# Reading a nanobody interface with ApaG

An arginine stands out on the strands of the target, the bacterial protein ApaG, placing a positive charge beside a patch of aliphatic and aromatic side chains. The nanobody variants below are ranked against this site. All structures and outcomes are computed, with no experimental measurement behind them.

Target sequence: MTTNLIHVSVKTSYITAQSQPVEQRYVYSYTITIANQGDEPAQLISRHWRITDANEKLQEVRGTGVVGEQPVIAPGKSYTYTSGVILETETGIMEGSYQMRSESGIEFDAPIPAFALVPPHAVH

Starting nanobody: QLQLVESGGGLVQAGGSLRLSCTASGSVLAQGWFRQGPGKEREFVASIYVGDGGAFYADSVKGRFTISRDNAKNTLYLQMNSLKSEDTAVYYCAAARGPLFDNLVWGKGTRVTVSS

Structure prediction before any mutation:
Amino acid sequence: MTTNLIHVSVKTSYITAQSQPVEQRYVYSYTITIANQGDEPAQLISRHWRITDANEKLQEVRGTGVVGEQPVIAPGKSYTYTSGVILETETGIMEGSYQMRSESGIEFDAPIPAFALVPPHAVH
Amino acid sequence: QLQLVESGGGLVQAGGSLRLSCTASGSVLAQGWFRQGPGKEREFVASIYVGDGGAFYADSVKGRFTISRDNAKNTLYLQMNSLKSEDTAVYYCAAARGPLFDNLVWGKGTRVTVSS
Repeated sequence: MTTNLIHVSVKTSYITAQSQPVEQRYVYSYTITIANQGDEPAQLISRHWRITDANEKLQEVRGTGVVGEQPVIAPGKSYTYTSGVILETETGIMEGSYQMRSESGIEFDAPIPAFALVPPHAVH
Repeated sequence: QLQLVESGGGLVQAGGSLRLSCTASGSVLAQGWFRQGPGKEREFVASIYVGDGGAFYADSVKGRFTISRDNAKNTLYLQMNSLKSEDTAVYYCAAARGPLFDNLVWGKGTRVTVSS
């Protein structure tokens, strides 16, 4: 009897120094914490992202690992990483999933709940 | 598929200069240089956005290194001046084709050795 339970939490930050609004370049960081709340180790294999900007333009990204790693996350432990995203609009939404594999060989998705990308002085 | 071809590495004395080049085979949103020194993790050196030319540098290289691009040749440059022994590393060209920074395409690297 095993339980695979992965909790994903996100913090975002607008990166003013790398953004240039007059050129339609808006840069955000996102810091992801992936917590293994299950009872066996689970490895992150790949990621799937859906990125929607304010013009409803959707971009999908799939790739192996995160930031060059495929971490194994033990029960009760977390893995945290930070990466970045470029938008053509001031705001956007990200959501997706991680493709996980438990130590026992079970493959499952860990959902990444949708989160907003907004600057600190969000528009009306 | 995007390919990145680096050149310009070599042996140089401390205080000297080198220019690295990286030619991309297709369109990119941003490019940059990373380096990995002996026994160290790969670290950011400099980046540039293709559309507006905005350039950014690691603190350790500010004022000594200059990143630039020739858009007509689709070629990225890194001018390295006032080189120090701690700049010894394999230098990797990297490019972003899409919106995420953790989805980079990498070159094979070019070795820079700074002797004293």

Numbering is sequential along each chain and follows no antibody scheme. Every swap is made in the nanobody, on the best design so far, called the template.

## Step 1

Q: Binder Pro99 touches target Ile51, Gln59 and Val61, and binder Phe101 touches target Gly84 and Ile86. Their backbones hydrogen-bond to Ile86 and Gly84, respectively. What follows from p.Pro99Trp with p.Phe101Ser?

A: Predicted affinity decreases sharply, and the template stays. No reliable pose emerges. Tryptophan may crowd the site, or serine may leave it underfilled.

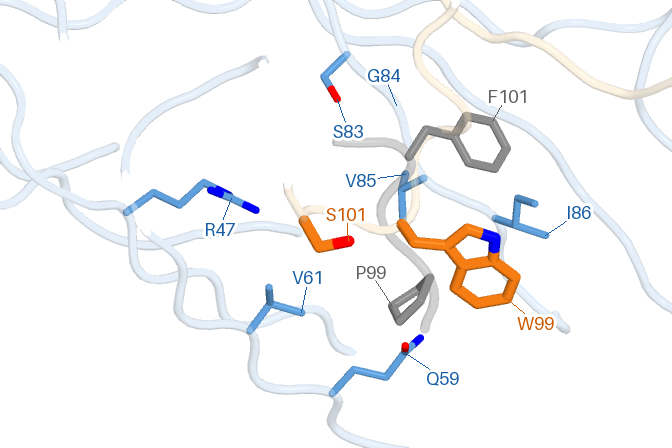
Swaps p.Pro99Trp and p.Phe101Ser near target Gln59, Gly84 and Ile86, with old side chains gray, new ones orange and target residues blue. Only one of the repeated predictions is pictured each time, with dashes for its possible hydrogen bonds; some don't hold up in repeat predictions, and the text doesn't count them.

## Step 2

Q: Binder Tyr49 hydrogen-bonds to target Gln18 and lies against Arg25 and Ile86, while binder Phe101 covers target Gly84 and Ile86. How do p.Tyr49Glu and p.Phe101Val fare?

A: The pair scores far below the template and is dropped. Its placement is uncertain. Losing aromatic cover around target Ile86 is a plausible cause, though neither swap is isolated.

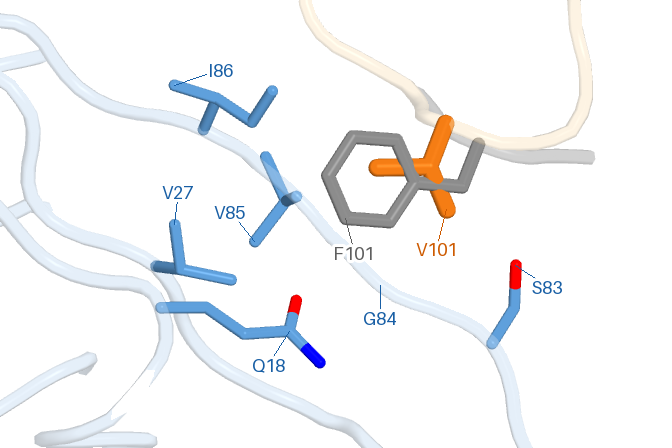
Swap p.Phe101Val beside target Val27, Gly84 and Ile86.

## Step 3

Q: What does p.Tyr49Pro alone do, replacing the ring that meets target Gln18, Arg25 and Ile86?

A: The variant is predicted to bind much more weakly and is set aside. It cannot be placed with confidence. Proline lacks tyrosine's reach and hydroxyl, and may also distort the backbone.

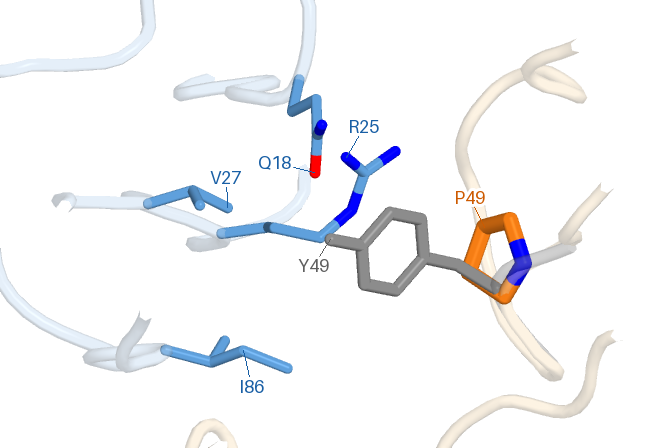
Swap p.Tyr49Pro, overlaid on the template's pose, near target Gln18, Arg25 and Ile86.

## Step 4

Q: Binder Pro99 meets target Ile51, Gln59 and Val61, and binder Leu100 nestles among target Tyr30, Trp49, Ile51, Val61 and Val85. What happens with p.Pro99Gly and p.Leu100Asn?

A: Predicted affinity decreases greatly, so neither is kept. The model settles on no dependable pose. Glycine could loosen the loop, and a polar amide probably suits the hydrophobic patch poorly.

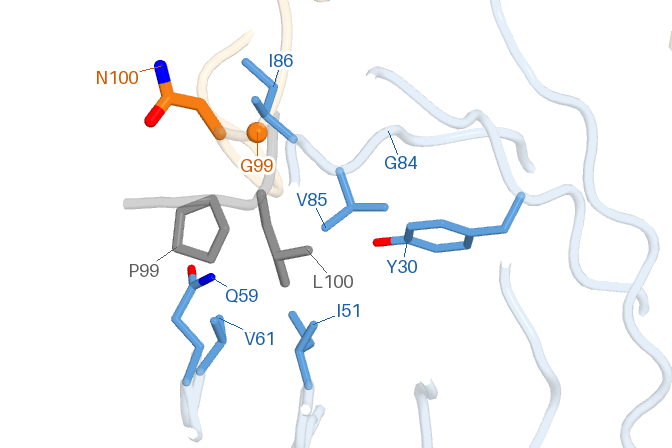
Swaps p.Pro99Gly and p.Leu100Asn near target Tyr30, Ile51 and Val85.

## Step 5

Q: Binder Asp52 touches target Glu23 and forms a salt bridge with Arg25. How does p.Asp52Thr compare?

A: It scores far below the template, which is retained. No convincing complex forms in the model. Threonine is neutral, so the missing charge pair is a likely reason.

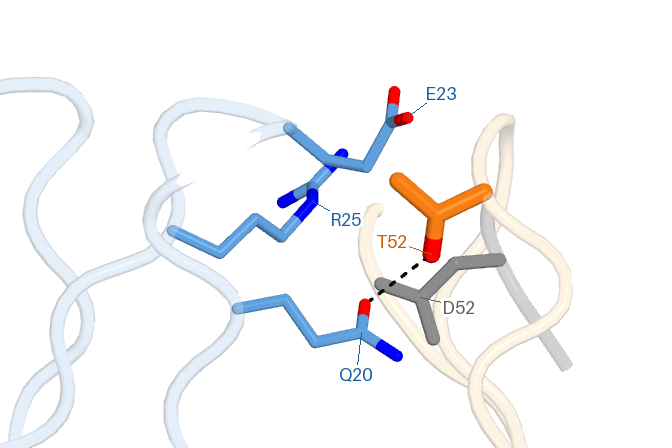
Swap p.Asp52Thr beside target Gln20, Glu23 and Arg25.

## Step 6

Q: Binder Asn103 hydrogen-bonds to target Arg47. What is the effect of p.Asn103Asp?

A: The variant is predicted to bind more tightly and becomes the template. Asp103 forms a salt bridge with target Arg47 and touches Val61. Adding a complementary charge with little change in shape probably explains the gain.

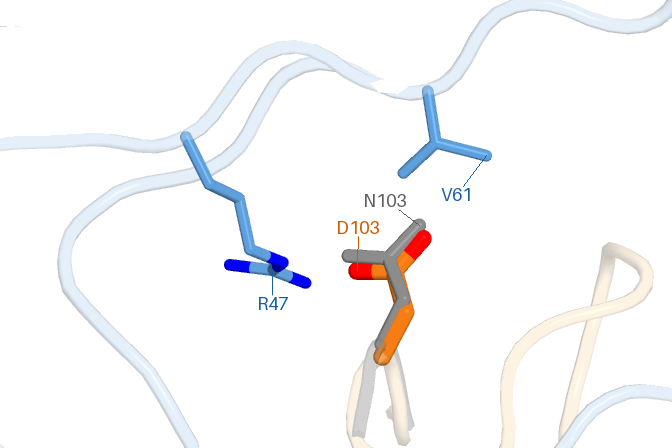
Swap p.Asn103Asp with target Arg47 and Val61.

## Step 7

Q: Binder Ala30, in the first binding loop, has no persistent contact with ApaG. What does p.Ala30Leu do?

A: Predicted affinity increases, and the swap is carried forward. Leu30 also makes no lasting target contact, and the salt bridge from binder Asp103 to target Arg47 disappears in this model. The contacts do not explain the gain.

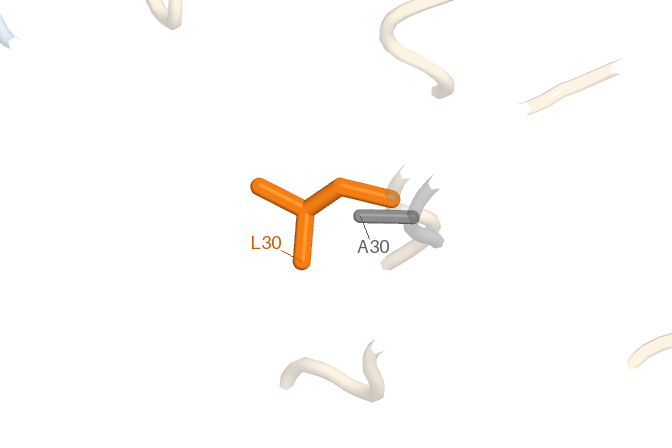
Swap p.Ala30Leu, with no target residue near enough to draw.

## Step 8

Q: Binder Asp102 holds target Arg47 through a salt bridge and a backbone hydrogen bond, and rests against Val67 and Ser83. How does p.Asp102Asn fare?

A: It is predicted to bind far more weakly, so aspartate stays. The pose is unresolved. Because asparagine is nearly the same size, the negative charge appears to be what matters.

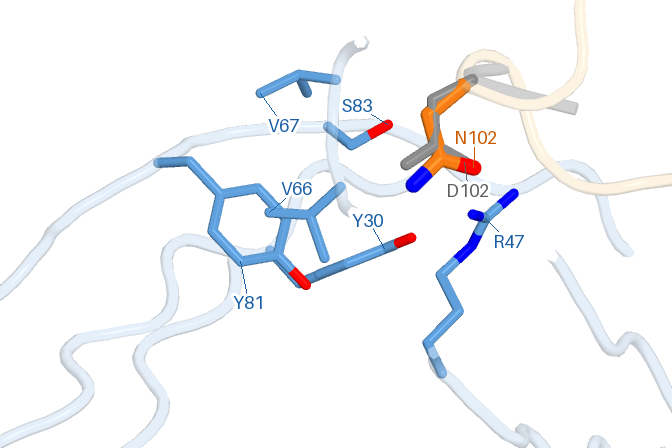
Swap p.Asp102Asn near target Arg47, Val67 and Ser83.

## Step 9

Q: Binder Leu100 sits among target Tyr30, Trp49, Ile51, Val61 and Val85. What comes of p.Leu100Tyr?

A: This variant scores far below the template and is discarded. Its contacts cannot be assigned reliably. A rigid ring tipped with a hydroxyl may be too long and too polar here.

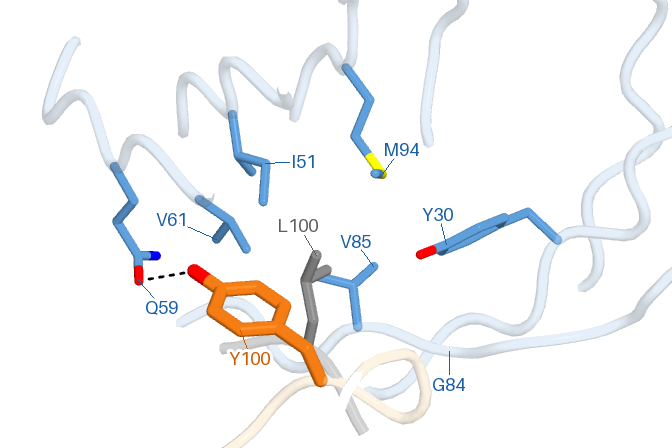
Swap p.Leu100Tyr near target Tyr30, Ile51, Val61 and Met94.

## Step 10

Q: Binder Leu29 has no stable partner on the target. What happens with p.Leu29Arg?

A: Predicted affinity is essentially unchanged, and the template keeps leucine. Arg29 reaches target Ile86 and forms a salt bridge with Glu88. The cost of ordering and desolvating a flexible side chain may cancel those gains.

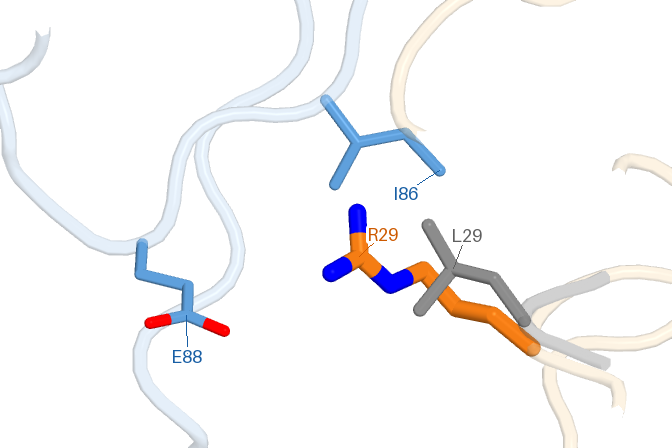
Swap p.Leu29Arg with target Ile86 and Glu88.

## Step 11

Q: Binder Tyr49 bonds to target Gln18 and leans on Arg25 and Ile86. How does p.Tyr49Ser compare?

A: Predicted affinity decreases steeply, and tyrosine remains. There is no trustworthy pose. Serine keeps a hydroxyl, but is probably too short to reach the same partners.

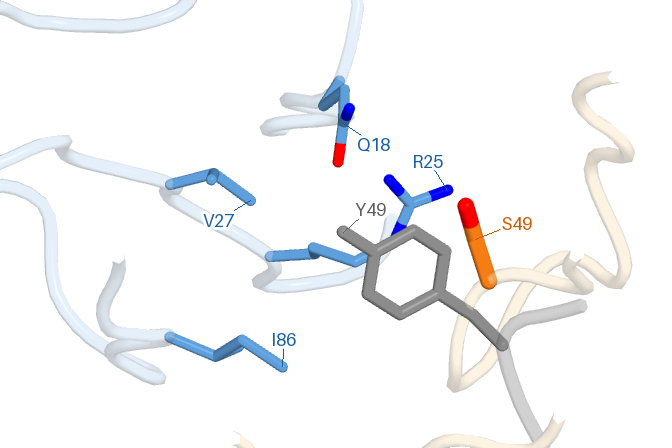
Swap p.Tyr49Ser, overlaid on the template's pose, near target Gln18, Arg25 and Ile86.

## Step 12

Q: Binder Phe101 touches target Val27, Gly84 and Ile86 and pairs with the Gly84 backbone, while binder Asp102 engages target Arg47, Val67 and Ser83. What do p.Phe101Pro and p.Asp102Phe do?

A: Together they score far below the template and are rejected. The binding geometry is uncertain. Proline has no backbone NH to donate, and phenylalanine has no charge for a salt bridge. Either loss might suffice.

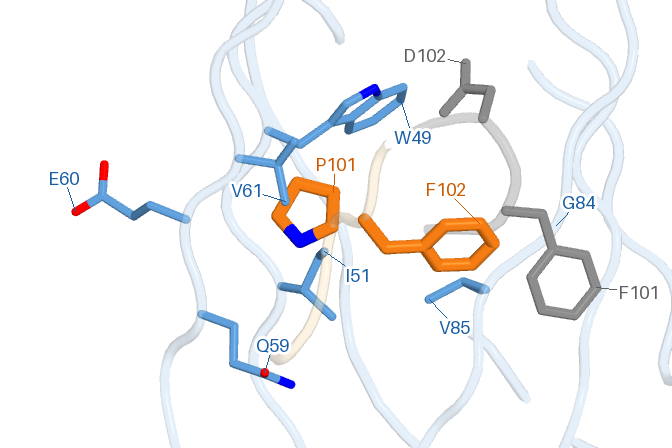
Swaps p.Phe101Pro and p.Asp102Phe, overlaid on the template's pose, with target Trp49, Val61, Gly84 and Val85.

## Step 13

Q: With binder Tyr49 contacting target Gln18, Arg25 and Ile86, what is the result of p.Tyr49Ile?

A: The variant is predicted to bind much more weakly, leaving the template unchanged. No clear pose is found. Hydrophobicity alone seems unable to replace tyrosine's flat ring and hydrogen bond.

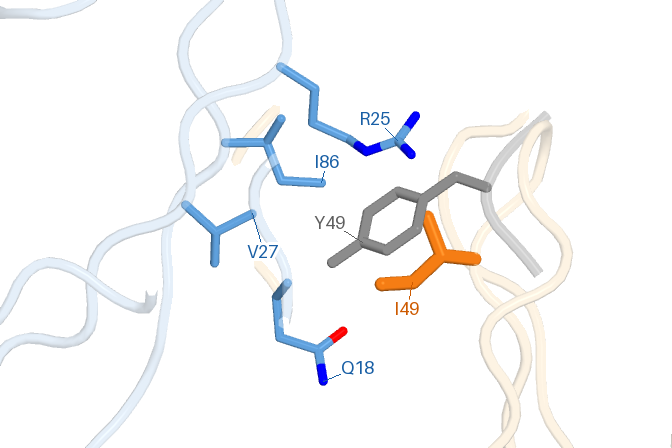
Swap p.Tyr49Ile near target Gln18, Arg25 and Ile86.

## Step 14

Q: Binder Tyr49 meets target Gln18, Arg25 and Ile86, and binder Pro99 now touches target Gln59 and bonds to the Ile86 backbone. How do p.Tyr49Phe and p.Pro99Gly fare?

A: A large decrease in predicted affinity rules out the pair. The complex is poorly defined. The missing hydroxyl or a floppier loop could be responsible, so phenylalanine cannot be judged on its own.

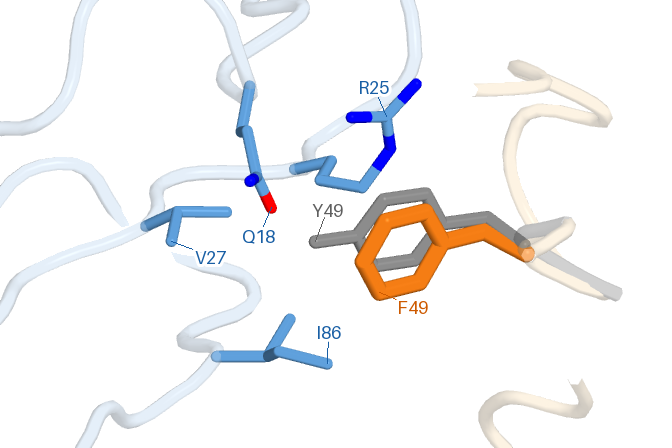
Swap p.Tyr49Phe, overlaid on the template's pose, near target Gln18, Arg25 and Ile86.

## Step 15

Q: Binder Ala96 has no steady partner on ApaG, while binder Pro99 meets target Gln59 and the Ile86 backbone. What follows from p.Ala96Leu with p.Pro99Ile?

A: The pair scores above the template and replaces it. Leu96 rests on target Ile86. Binder Ile99 keeps the backbone bond and touches target Ile51, Gln59 and Val85. Broader hydrophobic contact probably helps, although the credit cannot be divided between the swaps.

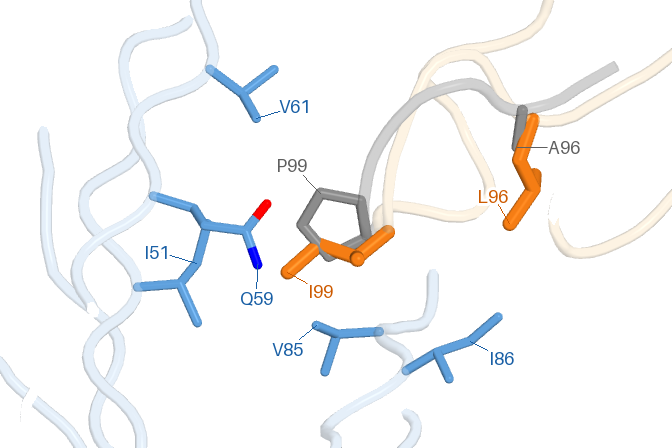
Swaps p.Ala96Leu and p.Pro99Ile near target Ile51, Gln59, Val85 and Ile86.

## Step 16

Q: Binder Ile99 touches target Ile51, Gln59 and Val85, and in this template binder Asp103 again forms its salt bridge with target Arg47. What do p.Ile99Val and p.Asp103Gly do?

A: Predicted affinity decreases sharply, and both are dropped. Val99 keeps target Gln59 and the Ile86 backbone bond but loses Ile51 and Val85. Binder Gly103 only grazes target Arg47, and binder Asp102 loses hydrogen bonds to target Arg47 and Val67. Reduced packing and a disturbed polar network may both contribute.

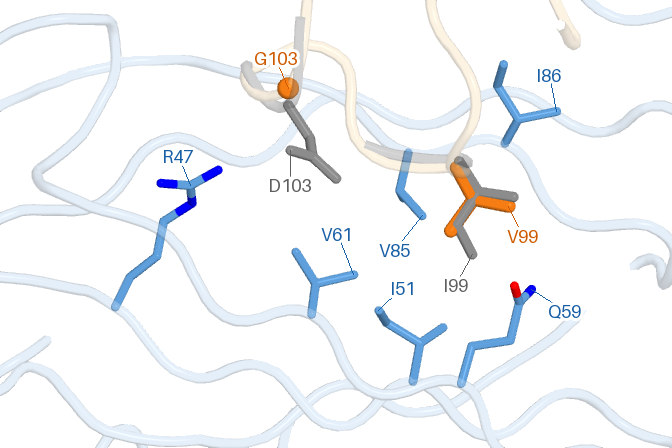
Swaps p.Ile99Val and p.Asp103Gly near target Arg47, Ile51, Gln59 and Val85.

## Step 17

Q: Binder Asp102 pairs with the charge of target Arg47 and hydrogen-bonds to Arg47, Ser83 and the Val67 backbone. How does p.Asp102Glu compare?

A: It is predicted to bind more weakly and is not adopted. Glu102 keeps the salt bridge and the bond to target Ser83, but loses the other hydrogen bonds. Elsewhere, binder Tyr49 loses its bond to target Gln18, binder Asp52 sits close to like-charged target Glu23, and binder Phe56 gains contact with target Gln20. The extra methylene may shift the whole interface.

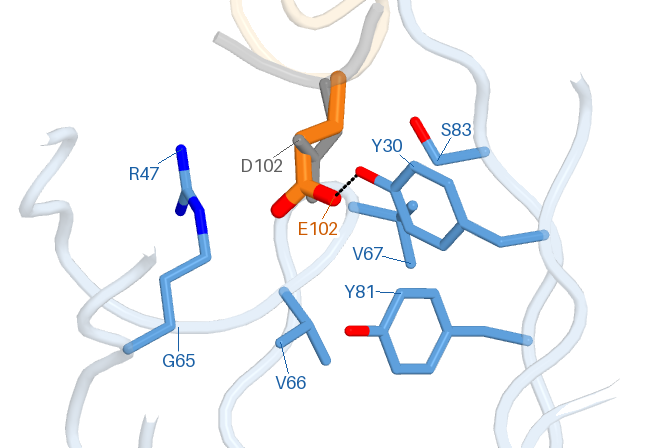
Swap p.Asp102Glu near target Arg47, Val67 and Ser83.

## Step 18

Q: Binder Leu100 lies against target Trp49, Ile51, Val61 and Val85. What is the effect of p.Leu100Phe?

A: The variant scores below the template, so leucine stays. Phe100 keeps those partners and adds target Glu60 and Met94, while binder Asp102 gains packing against target Arg47. The added contacts do not explain the decrease, but as with tyrosine, the ring may fit awkwardly.

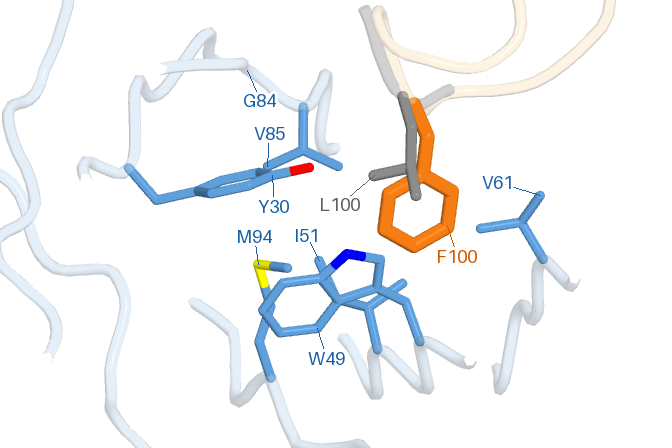
Swap p.Leu100Phe among target Trp49, Ile51, Val61, Val85 and Met94.

## What ApaG wants from a binder

The highest-ranked variant is the template from step 15, carrying p.Ala30Leu, p.Ala96Leu, p.Pro99Ile and p.Asn103Asp. It is predicted to bind far more tightly than the start, with a confidently modelled interface.

Final nanobody: QLQLVESGGGLVQAGGSLRLSCTASGSVLLQGWFRQGPGKEREFVASIYVGDGGAFYADSVKGRFTISRDNAKNTLYLQMNSLKSEDTAVYYCAALRGILFDDLVWGKGTRVTVSS

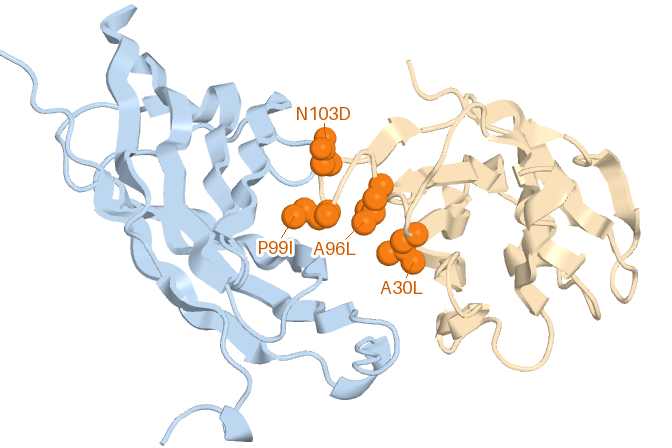
The final complex, with ApaG pale blue, the nanobody pale orange and side chains that differ from the start as orange spheres.

The predictions favor a binder loop whose backbone, at positions 99 and 101, pairs with target Ile86 and Gly84 while its side chains cover the hydrophobic patch. Binder Leu100 is preferred over aromatic replacements, and Ile99 with Leu96 is favored as a pair. Binder Phe101 looks worth keeping, although it is never changed alone. Binder Leu30 is favored for reasons the contacts leave open.

Around that patch, the predictions favor aspartates facing the arginines: binder Asp102 and Asp103 at target Arg47, and binder Asp52 at target Arg25. They also favor binder Tyr49, which spans target Gln18, Arg25 and Ile86. Binder Phe56 rests on the helix at target Ala17 and Gln18 but is untested.

The changes to avoid, by these predictions, are neutral residues at binder positions 52 and 102, a longer acid at 102, rings at 100, and small or aliphatic replacements at 49.